Engineer: The site on this target, an NFACT RNA-binding domain-containing protein from a viral metagenome, features a helix methionine with aspartates close by. Our binder is a nanobody, and both chains are numbered sequentially.

Target: MITKNIFVPAVSREIEFYIGENAQDNFDMIDMCKPIDIWFHLHNTSSCHVIANMPGDQNYNRRQISKIIIQGAQCCKEHSKLRSSKDVEIIYTRLTNITKTHVIGQVNARESKIMTI

Starting nanobody: QVQLQESGGGLVQPGGSLRLSCTASESISSFRNVGWYRQISGKERELVARIYSPGNYLDYSDSVKGRFTITRDNTKNTVYLQMNSLKRGDTAVYYCNAFVFISGSKLDIWGQGTQVTVSS

Backbone model:
Amino acid sequence: MITKNIFVPAVSREIEFYIGENAQDNFDMIDMCKPIDIWFHLHNTSSCHVIANMPGDQNYNRRQISKIIIQGAQCCKEHSKLRSSKDVEIIYTRLTNITKTHVIGQVNARESKIMTI
Amino acid sequence: QVQLQESGGGLVQPGGSLRLSCTASESISSFRNVGWYRQISGKERELVARIYSPGNYLDYSDSVKGRFTITRDNTKNTVYLQMNSLKRGDTAVYYCNAFVFISGSKLDIWGQGTQVTVSS
């Protein structure tokens, strides 16, 4: 499991991102992180999971959240087999919308969104 | 080694209150999350309440919202569960759990459990 701290100017603080290195890491990250944290994965292809550790001590507006999402999507792409590709689709949602399956590292994601980067 | 010790369980009448304590052998300010699970006889262990870092985000199961309150005191390395308006269905063994991430390694730490019995 890799931990990255990235300064996000829109929120004036560092945001912590977790990157899973294997299937067990991907499940451990879900257990470690909050329901409001944002989960990232390549759309329709195998990849690491990324989770943005959203600060729970204040509400962020839509623009601030969008800037954090951009960073998480970039982390997910950079650690994937498609890191050098154009127009990579990244699926993301809140952890409250994630359910583990019986296959280690695999999840069902509800109410997900897609960002192309 | 991080250890968790629960206390404050016991017998209480319906509508009564109890406060559970979970004291850690090391500073709880470094924990990623810490909280309470319970095991009702014949059922799987379930989440009751949990505090996450950073920012003190609180998560409660629907069955205890409005009745239970989780707090922490970093100076005493202690997490509390204030349980009000107790019901017979709250009878369970209550476990303290902490998730600590040190040097890329996960530590998932459980206490021994404390019995809460709600009976008239």

Analyst: Every structure here is computed rather than measured, as is every gain, loss or tie. That methionine, the target's Met32, touches the binder's Arg32 and Asn33 in CDR1 and Phe99 and Phe101 in CDR3, while CDR2 lies along the target loop just after it.

Engineer: What does p.Arg32Leu do to the starting binder?

Analyst: Computed binding goes down. Arginine forms a salt bridge with the target's Glu16 and a hydrogen bond to its Tyr18. Leucine can make neither, which may be why this candidate has no reliable placement.

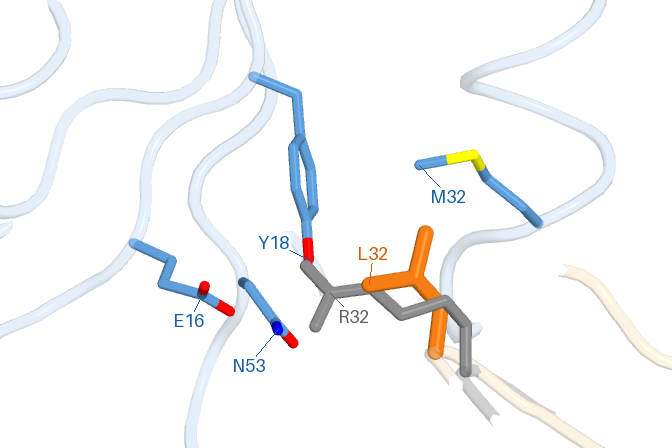
The binder's p.Arg32Leu near target Glu16, Tyr18 and Met32, with the old side chain gray, the new one orange and target residues blue. Each close-up shows one of several predicted models, with close polar atoms joined by dashes; the description keeps to bonds found in a majority of the models.

Engineer: And p.Gly55Lys, p.Tyr57Glu and p.Phe101Glu together?

Analyst: The modelled interaction gets much weaker, with no dependable pose. Tyr57 normally rests on the target's Lys34, Pro35 and Ile36, and Phe101 on its Met1 and Met32. Charges probably suit those largely greasy contacts poorly, though no mutation is isolated.

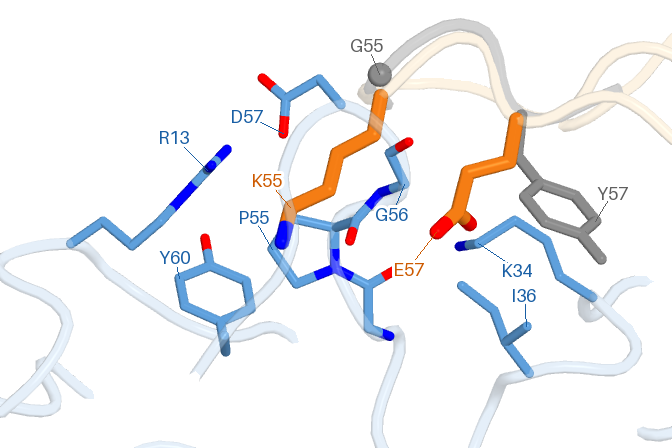
The binder's p.Tyr57Glu and p.Gly55Lys, overlaid on the earlier pose, near target Lys34, Ile36 and Asp57.

Engineer: What about p.Tyr57His, in CDR2?

Analyst: It lowers computed binding, and the pose is uncertain. Histidine's smaller, more polar ring may cover the target's loop less well.

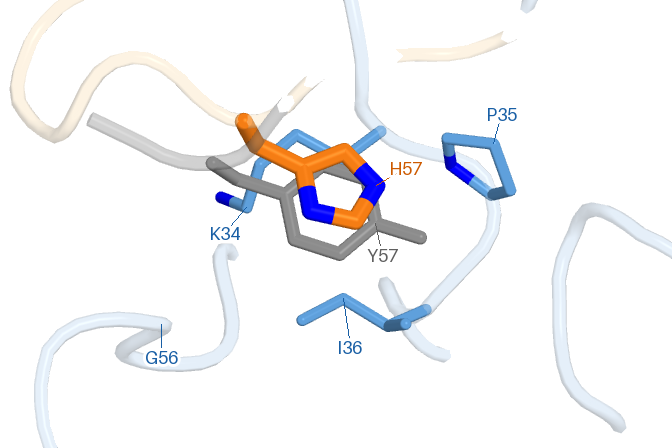
The binder's p.Tyr57His beside target Lys34, Pro35 and Ile36.

Engineer: How do p.Arg32Thr, p.Asn33Arg and p.Phe99Tyr fare together?

Analyst: Computed binding holds about level. Thr32 touches the target's Met32 but loses the bonds to Glu16 and Tyr18. Arg33 hydrogen-bonds to the target backbone at Asp31 instead of Met32, and Tyr99 keeps phenylalanine's contacts with both. The salt bridge is apparently dispensable in this combination.

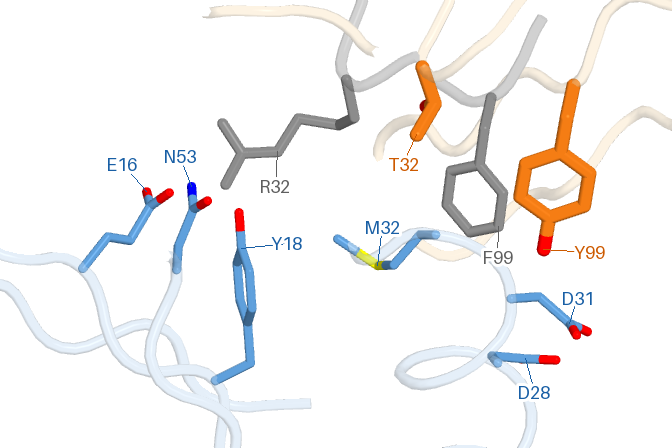
The binder's p.Phe99Tyr and p.Arg32Thr near target Glu16, Asp31 and Met32.

Engineer: And p.Tyr57Leu?

Analyst: The modelled interaction weakens, and no pose is convincing. Leucine is hydrophobic but lacks a flat ring and hydroxyl, so greasiness alone seems insufficient.

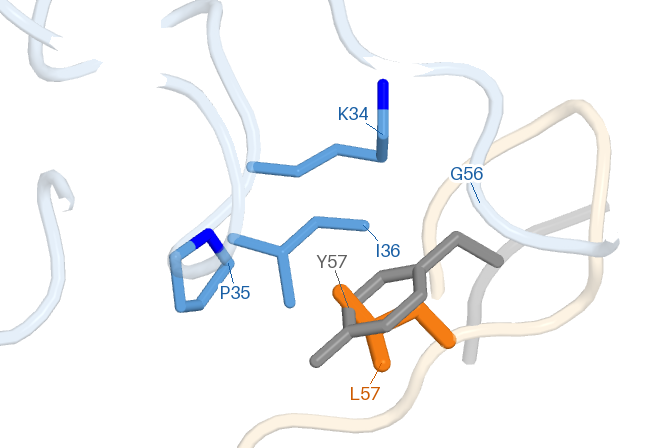
The binder's p.Tyr57Leu beside target Lys34, Pro35 and Ile36.

Engineer: What comes of p.Gly55Tyr, also in CDR2?

Analyst: Little changes in computed binding. Glycine only grazes the target's Gly56 and Asp57, whereas tyrosine lies against both, plus Arg13, Met54 and Pro55. More contact need not mean a predicted gain.

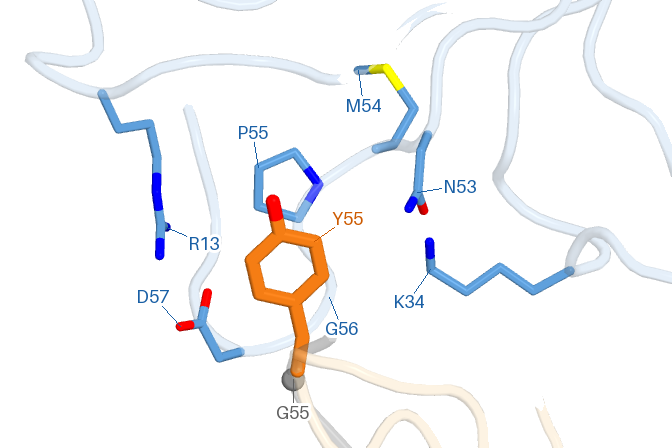
The binder's p.Gly55Tyr near target Arg13, Met54, Pro55 and Asp57.

Engineer: Suppose we combine p.Arg32Lys, p.Ser53Thr and p.Phe101Ile.

Analyst: The modelled interaction stays much the same. Lys32 keeps the bridge to the target's Glu16, while Ile101 retains Met32 but loses Met1. The backbone of Thr53 bonds to target Asn53, and the binder's Pro54 engages target Pro55 and Gly56. Gains and losses may cancel.

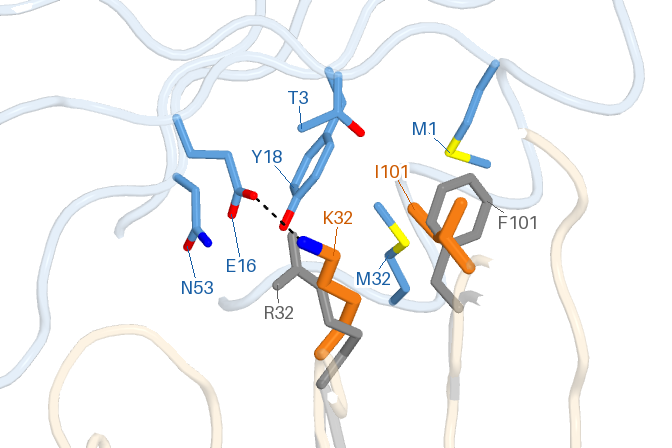
The binder's p.Arg32Lys and p.Phe101Ile near target Met1, Glu16, Tyr18 and Met32.

Engineer: What does p.Tyr57Lys give?

Analyst: A steep fall in computed binding, with no trustworthy pose. A flexible cation replaces the ring beside the target's Lys34, so repulsion may compound the lost packing.

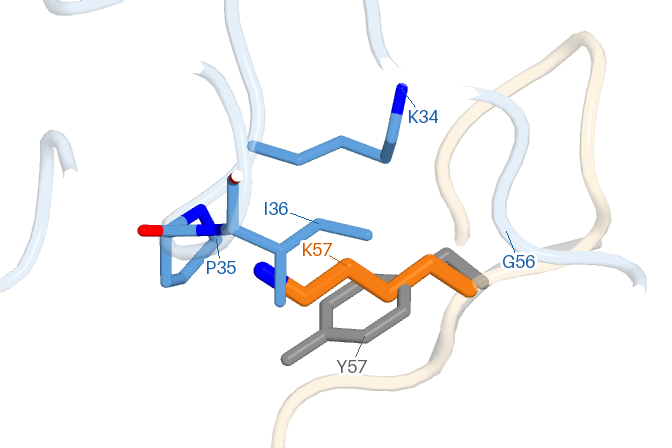
The binder's p.Tyr57Lys, overlaid on the earlier pose, beside target Lys34, Pro35 and Ile36.

Engineer: And p.Tyr52Asp with p.Phe99Leu and p.Phe101Trp?

Analyst: The modelled interaction is far weaker, and the placement unresolved. Tyr52 ordinarily covers the target from Cys33 to Pro35, which a short acid could hardly do. Both rings on the target's Met32 change too, so the cause is unclear.

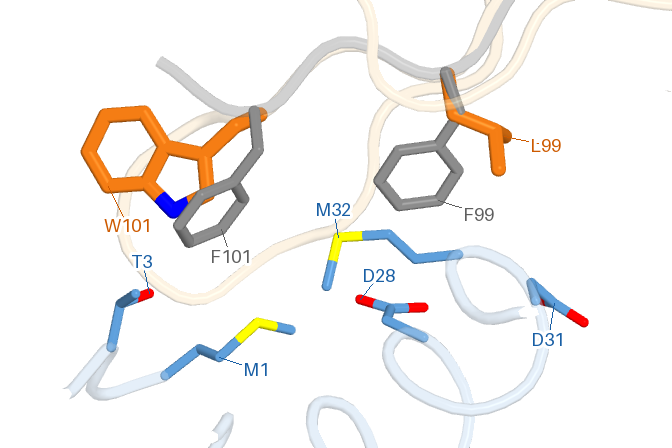
The binder's p.Phe101Trp and p.Phe99Leu, overlaid on the earlier pose, near target Met1, Asp31 and Met32.

Engineer: How about p.Tyr52Trp, p.Tyr57Asn and p.Phe101Met?

Analyst: Computed binding drops, leaving the pose in doubt. Both tyrosines on the target's loop are replaced, along with a ring on its methionines. Losing Tyr57 could be enough, judging by the single mutations.

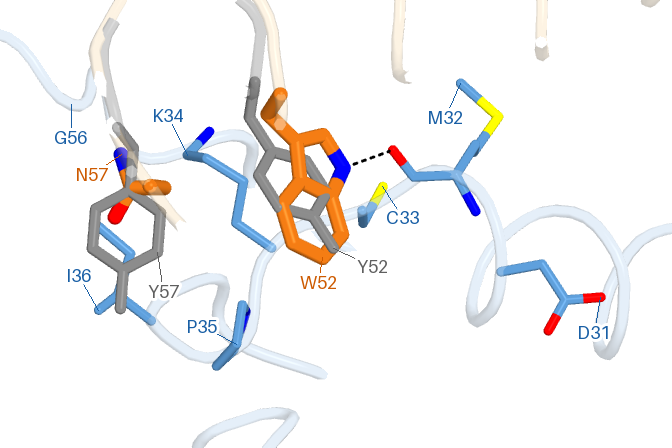
The binder's p.Tyr52Trp and p.Tyr57Asn beside target Cys33, Lys34, Pro35 and Ile36.

Engineer: What happens with p.Tyr57Arg, p.Phe99Tyr and p.Phe101Pro?

Analyst: Computed binding goes down sharply, and no pose is credible. Arginine brings positive charge toward the target's Lys34, while proline removes a ring and constrains CDR3. Tyr99 appeared in a neutral candidate, making it a less likely cause.

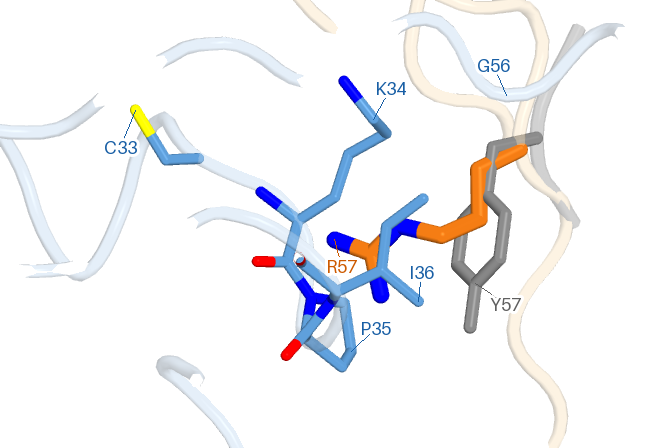
The binder's p.Tyr57Arg, overlaid on the earlier pose, beside target Lys34, Pro35 and Ile36.

Engineer: And p.Arg32Gly, p.Asn33Ser and p.Asp59Phe?

Analyst: They weaken the modelled interaction and leave the docking uncertain. CDR1 gives up the side chains that reach the target's Glu16, Tyr18 and Met32. Asp59 only brushes target Pro35, and phenylalanine's effect there is unknown.

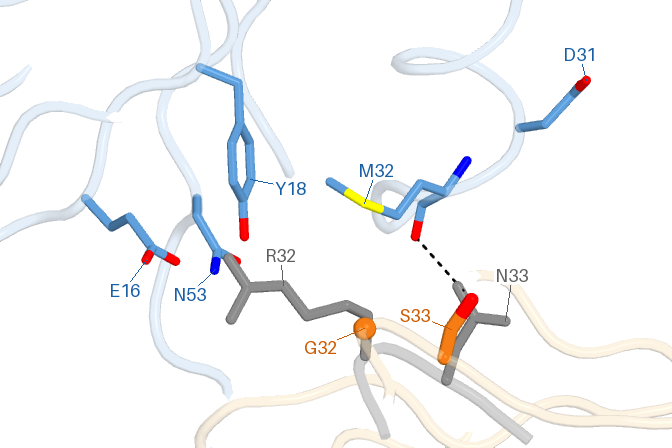
The binder's p.Arg32Gly and p.Asn33Ser near target Glu16, Tyr18 and Met32.

Engineer: What about p.Tyr57Gln?

Analyst: Computed binding declines, without a settled pose. Glutamine offers hydrogen bonds but presumably lacks the broad face tyrosine presents to the target's loop.

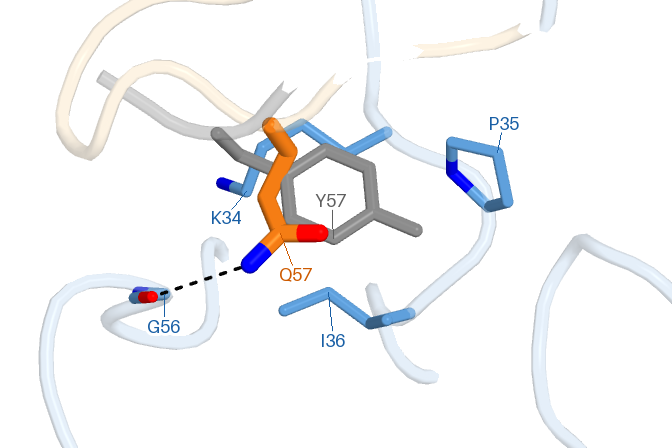
The binder's p.Tyr57Gln beside target Lys34, Pro35 and Ile36.

Engineer: Take p.Val34Ile, p.Ser53Asn and p.Lys106Pro.

Analyst: The modelled interaction gets weaker, with no firm placement. The binder's Val34 and Ser53 have no consistent target contact, but its Lys106, in CDR3, pairs with target Asp28. Proline forfeits that salt bridge and may distort the loop.

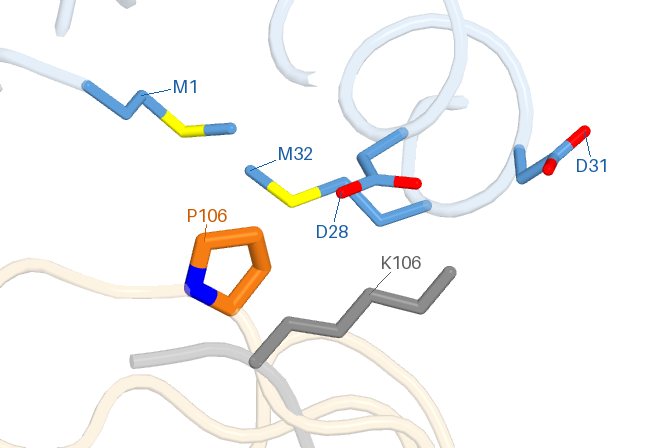
The binder's p.Lys106Pro near target Met1, Asp28 and Met32.

Engineer: And p.Ser53Glu, p.Phe99Pro and p.Lys106Arg?

Analyst: Down goes computed binding, and the pose is unreliable. Arginine could still pair with the target's Asp28, so losing Phe99's ring against target Asp31 and Met32 is a plausible, unisolated cause.

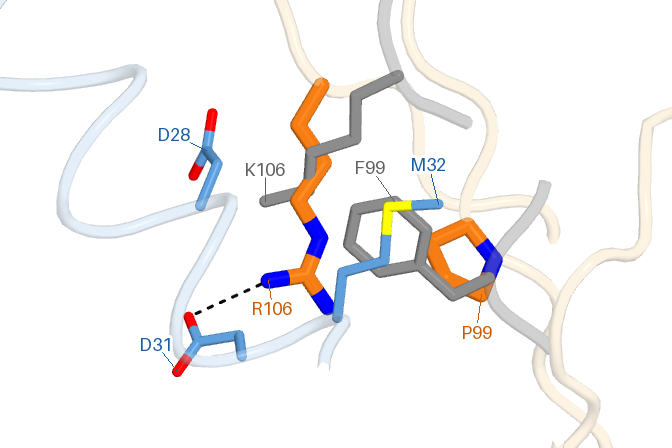
The binder's p.Lys106Arg and p.Phe99Pro near target Asp28, Asp31 and Met32.

Engineer: What do p.Arg32Lys, p.Phe101Ile and p.Lys106Ile do?

Analyst: The modelled interaction gets much stronger, and this candidate replaces the start as the running best. Ile106 trades the salt bridge for packing against the target's Met1, Asp28, Met29 and Met32. Ile101 touches target Met1, Tyr18 and Met32, and Lys32 still pairs with Glu16. In CDR2, Ser53 and Pro54 gain backbone bonds to target Asn53 and Gly56, while Tyr52 leaves Pro35.

Lys32 and Ile101 were neutral alongside Thr53, which points toward Ile106 covering the methionines, though it is never tested alone.

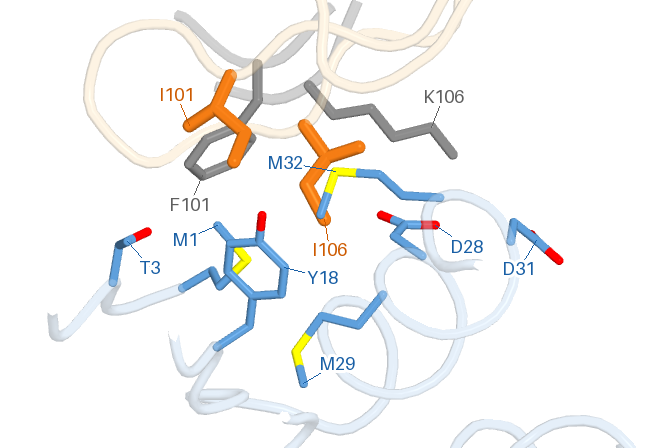
The binder's p.Lys106Ile and p.Phe101Ile near target Met1, Tyr18, Met29 and Met32.

Engineer: What does p.Ser53Asp do on that background?

Analyst: Computed binding goes up, so it joins the running best. Aspartate makes the same backbone hydrogen bond to the target's Asn53 as serine, so the contacts don't explain the gain.

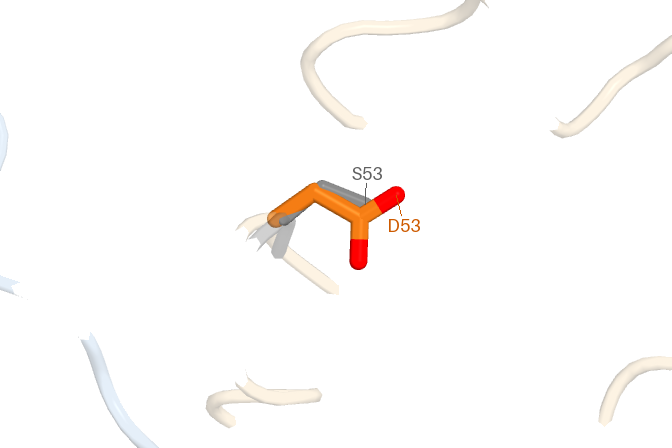
The binder's p.Ser53Asp, with no target residue close enough to draw.

Engineer: And adding p.Tyr52Arg, p.Phe99Met and p.Ile106Val?

Analyst: That weakens the modelled interaction greatly. Arg52 bonds to the backbone of the target's Cys33 instead of packing on it, Met99 keeps phenylalanine's partners, and the shorter Val106 loses target Met29. New contacts from Asp53, Pro54 and Tyr57 apparently don't offset the poorer packing, though no single mutation can be blamed.

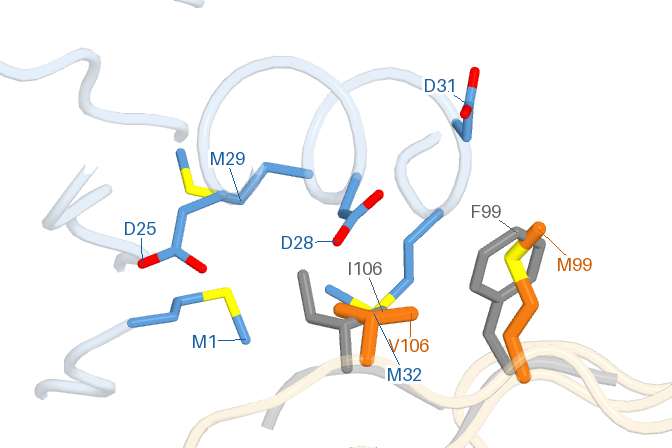
The binder's p.Ile106Val and p.Phe99Met near target Met1, Met29, Asp31 and Met32.

Engineer: What about p.Lys32Tyr on the running best?

Analyst: Computed binding falls a long way. Tyrosine lies against the target's Tyr18 and Met32, but the bridge to Glu16 disappears and Ile101 loses touch with Tyr18. Both lost charge and crowding may contribute.

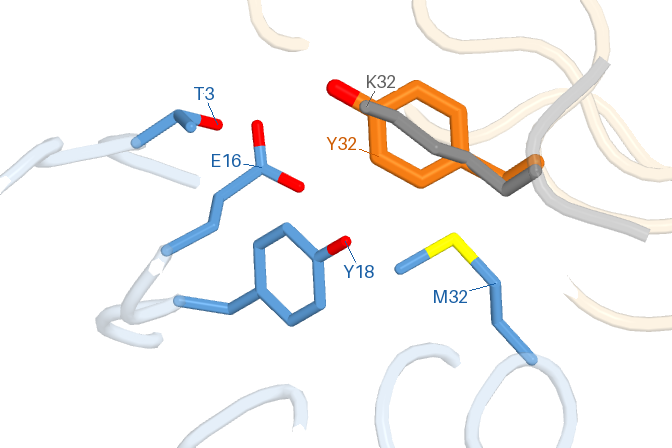
The binder's p.Lys32Tyr near target Glu16, Tyr18 and Met32.

Engineer: Which design comes out best overall?

Analyst: The one carrying p.Arg32Lys, p.Ser53Asp, p.Phe101Ile and p.Lys106Ile, with a confidently modelled interface and far stronger predicted binding than the start.

Its sequence: QVQLQESGGGLVQPGGSLRLSCTASESISSFKNVGWYRQISGKERELVARIYDPGNYLDYSDSVKGRFTITRDNTKNTVYLQMNSLKRGDTAVYYCNAFVIISGSILDIWGQGTQVTVSS

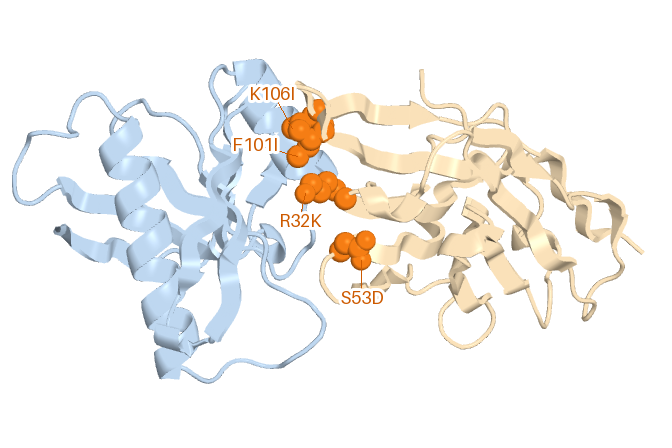
The final complex, with the target pale blue, the binder pale orange and the changed side chains as orange spheres.

Engineer: So what does this target want from a binder?

Analyst: The predictions favor hydrophobic cover for the target's Met1, Met29 and Met32, supplied by isoleucines at binder positions 101 and 106 alongside Phe99. They favor lysine or arginine at binder position 32, facing target Glu16, and tyrosines at 52 and 57 along the target's Lys34 loop, with the clearest evidence for Tyr57. Aspartate is preferred over serine at binder position 53, for unclear reasons. Backbone bonds complete the modelled interface, joining binder residues 33, 53, 54 and 104 to target Met32, Asn53, Gly56 and Met1, respectively.

They argue against replacing Tyr57, especially with a charge, and against leucine or tyrosine at binder position 32. Prolines in CDR3 also look unfavorable, though they appear only in combinations.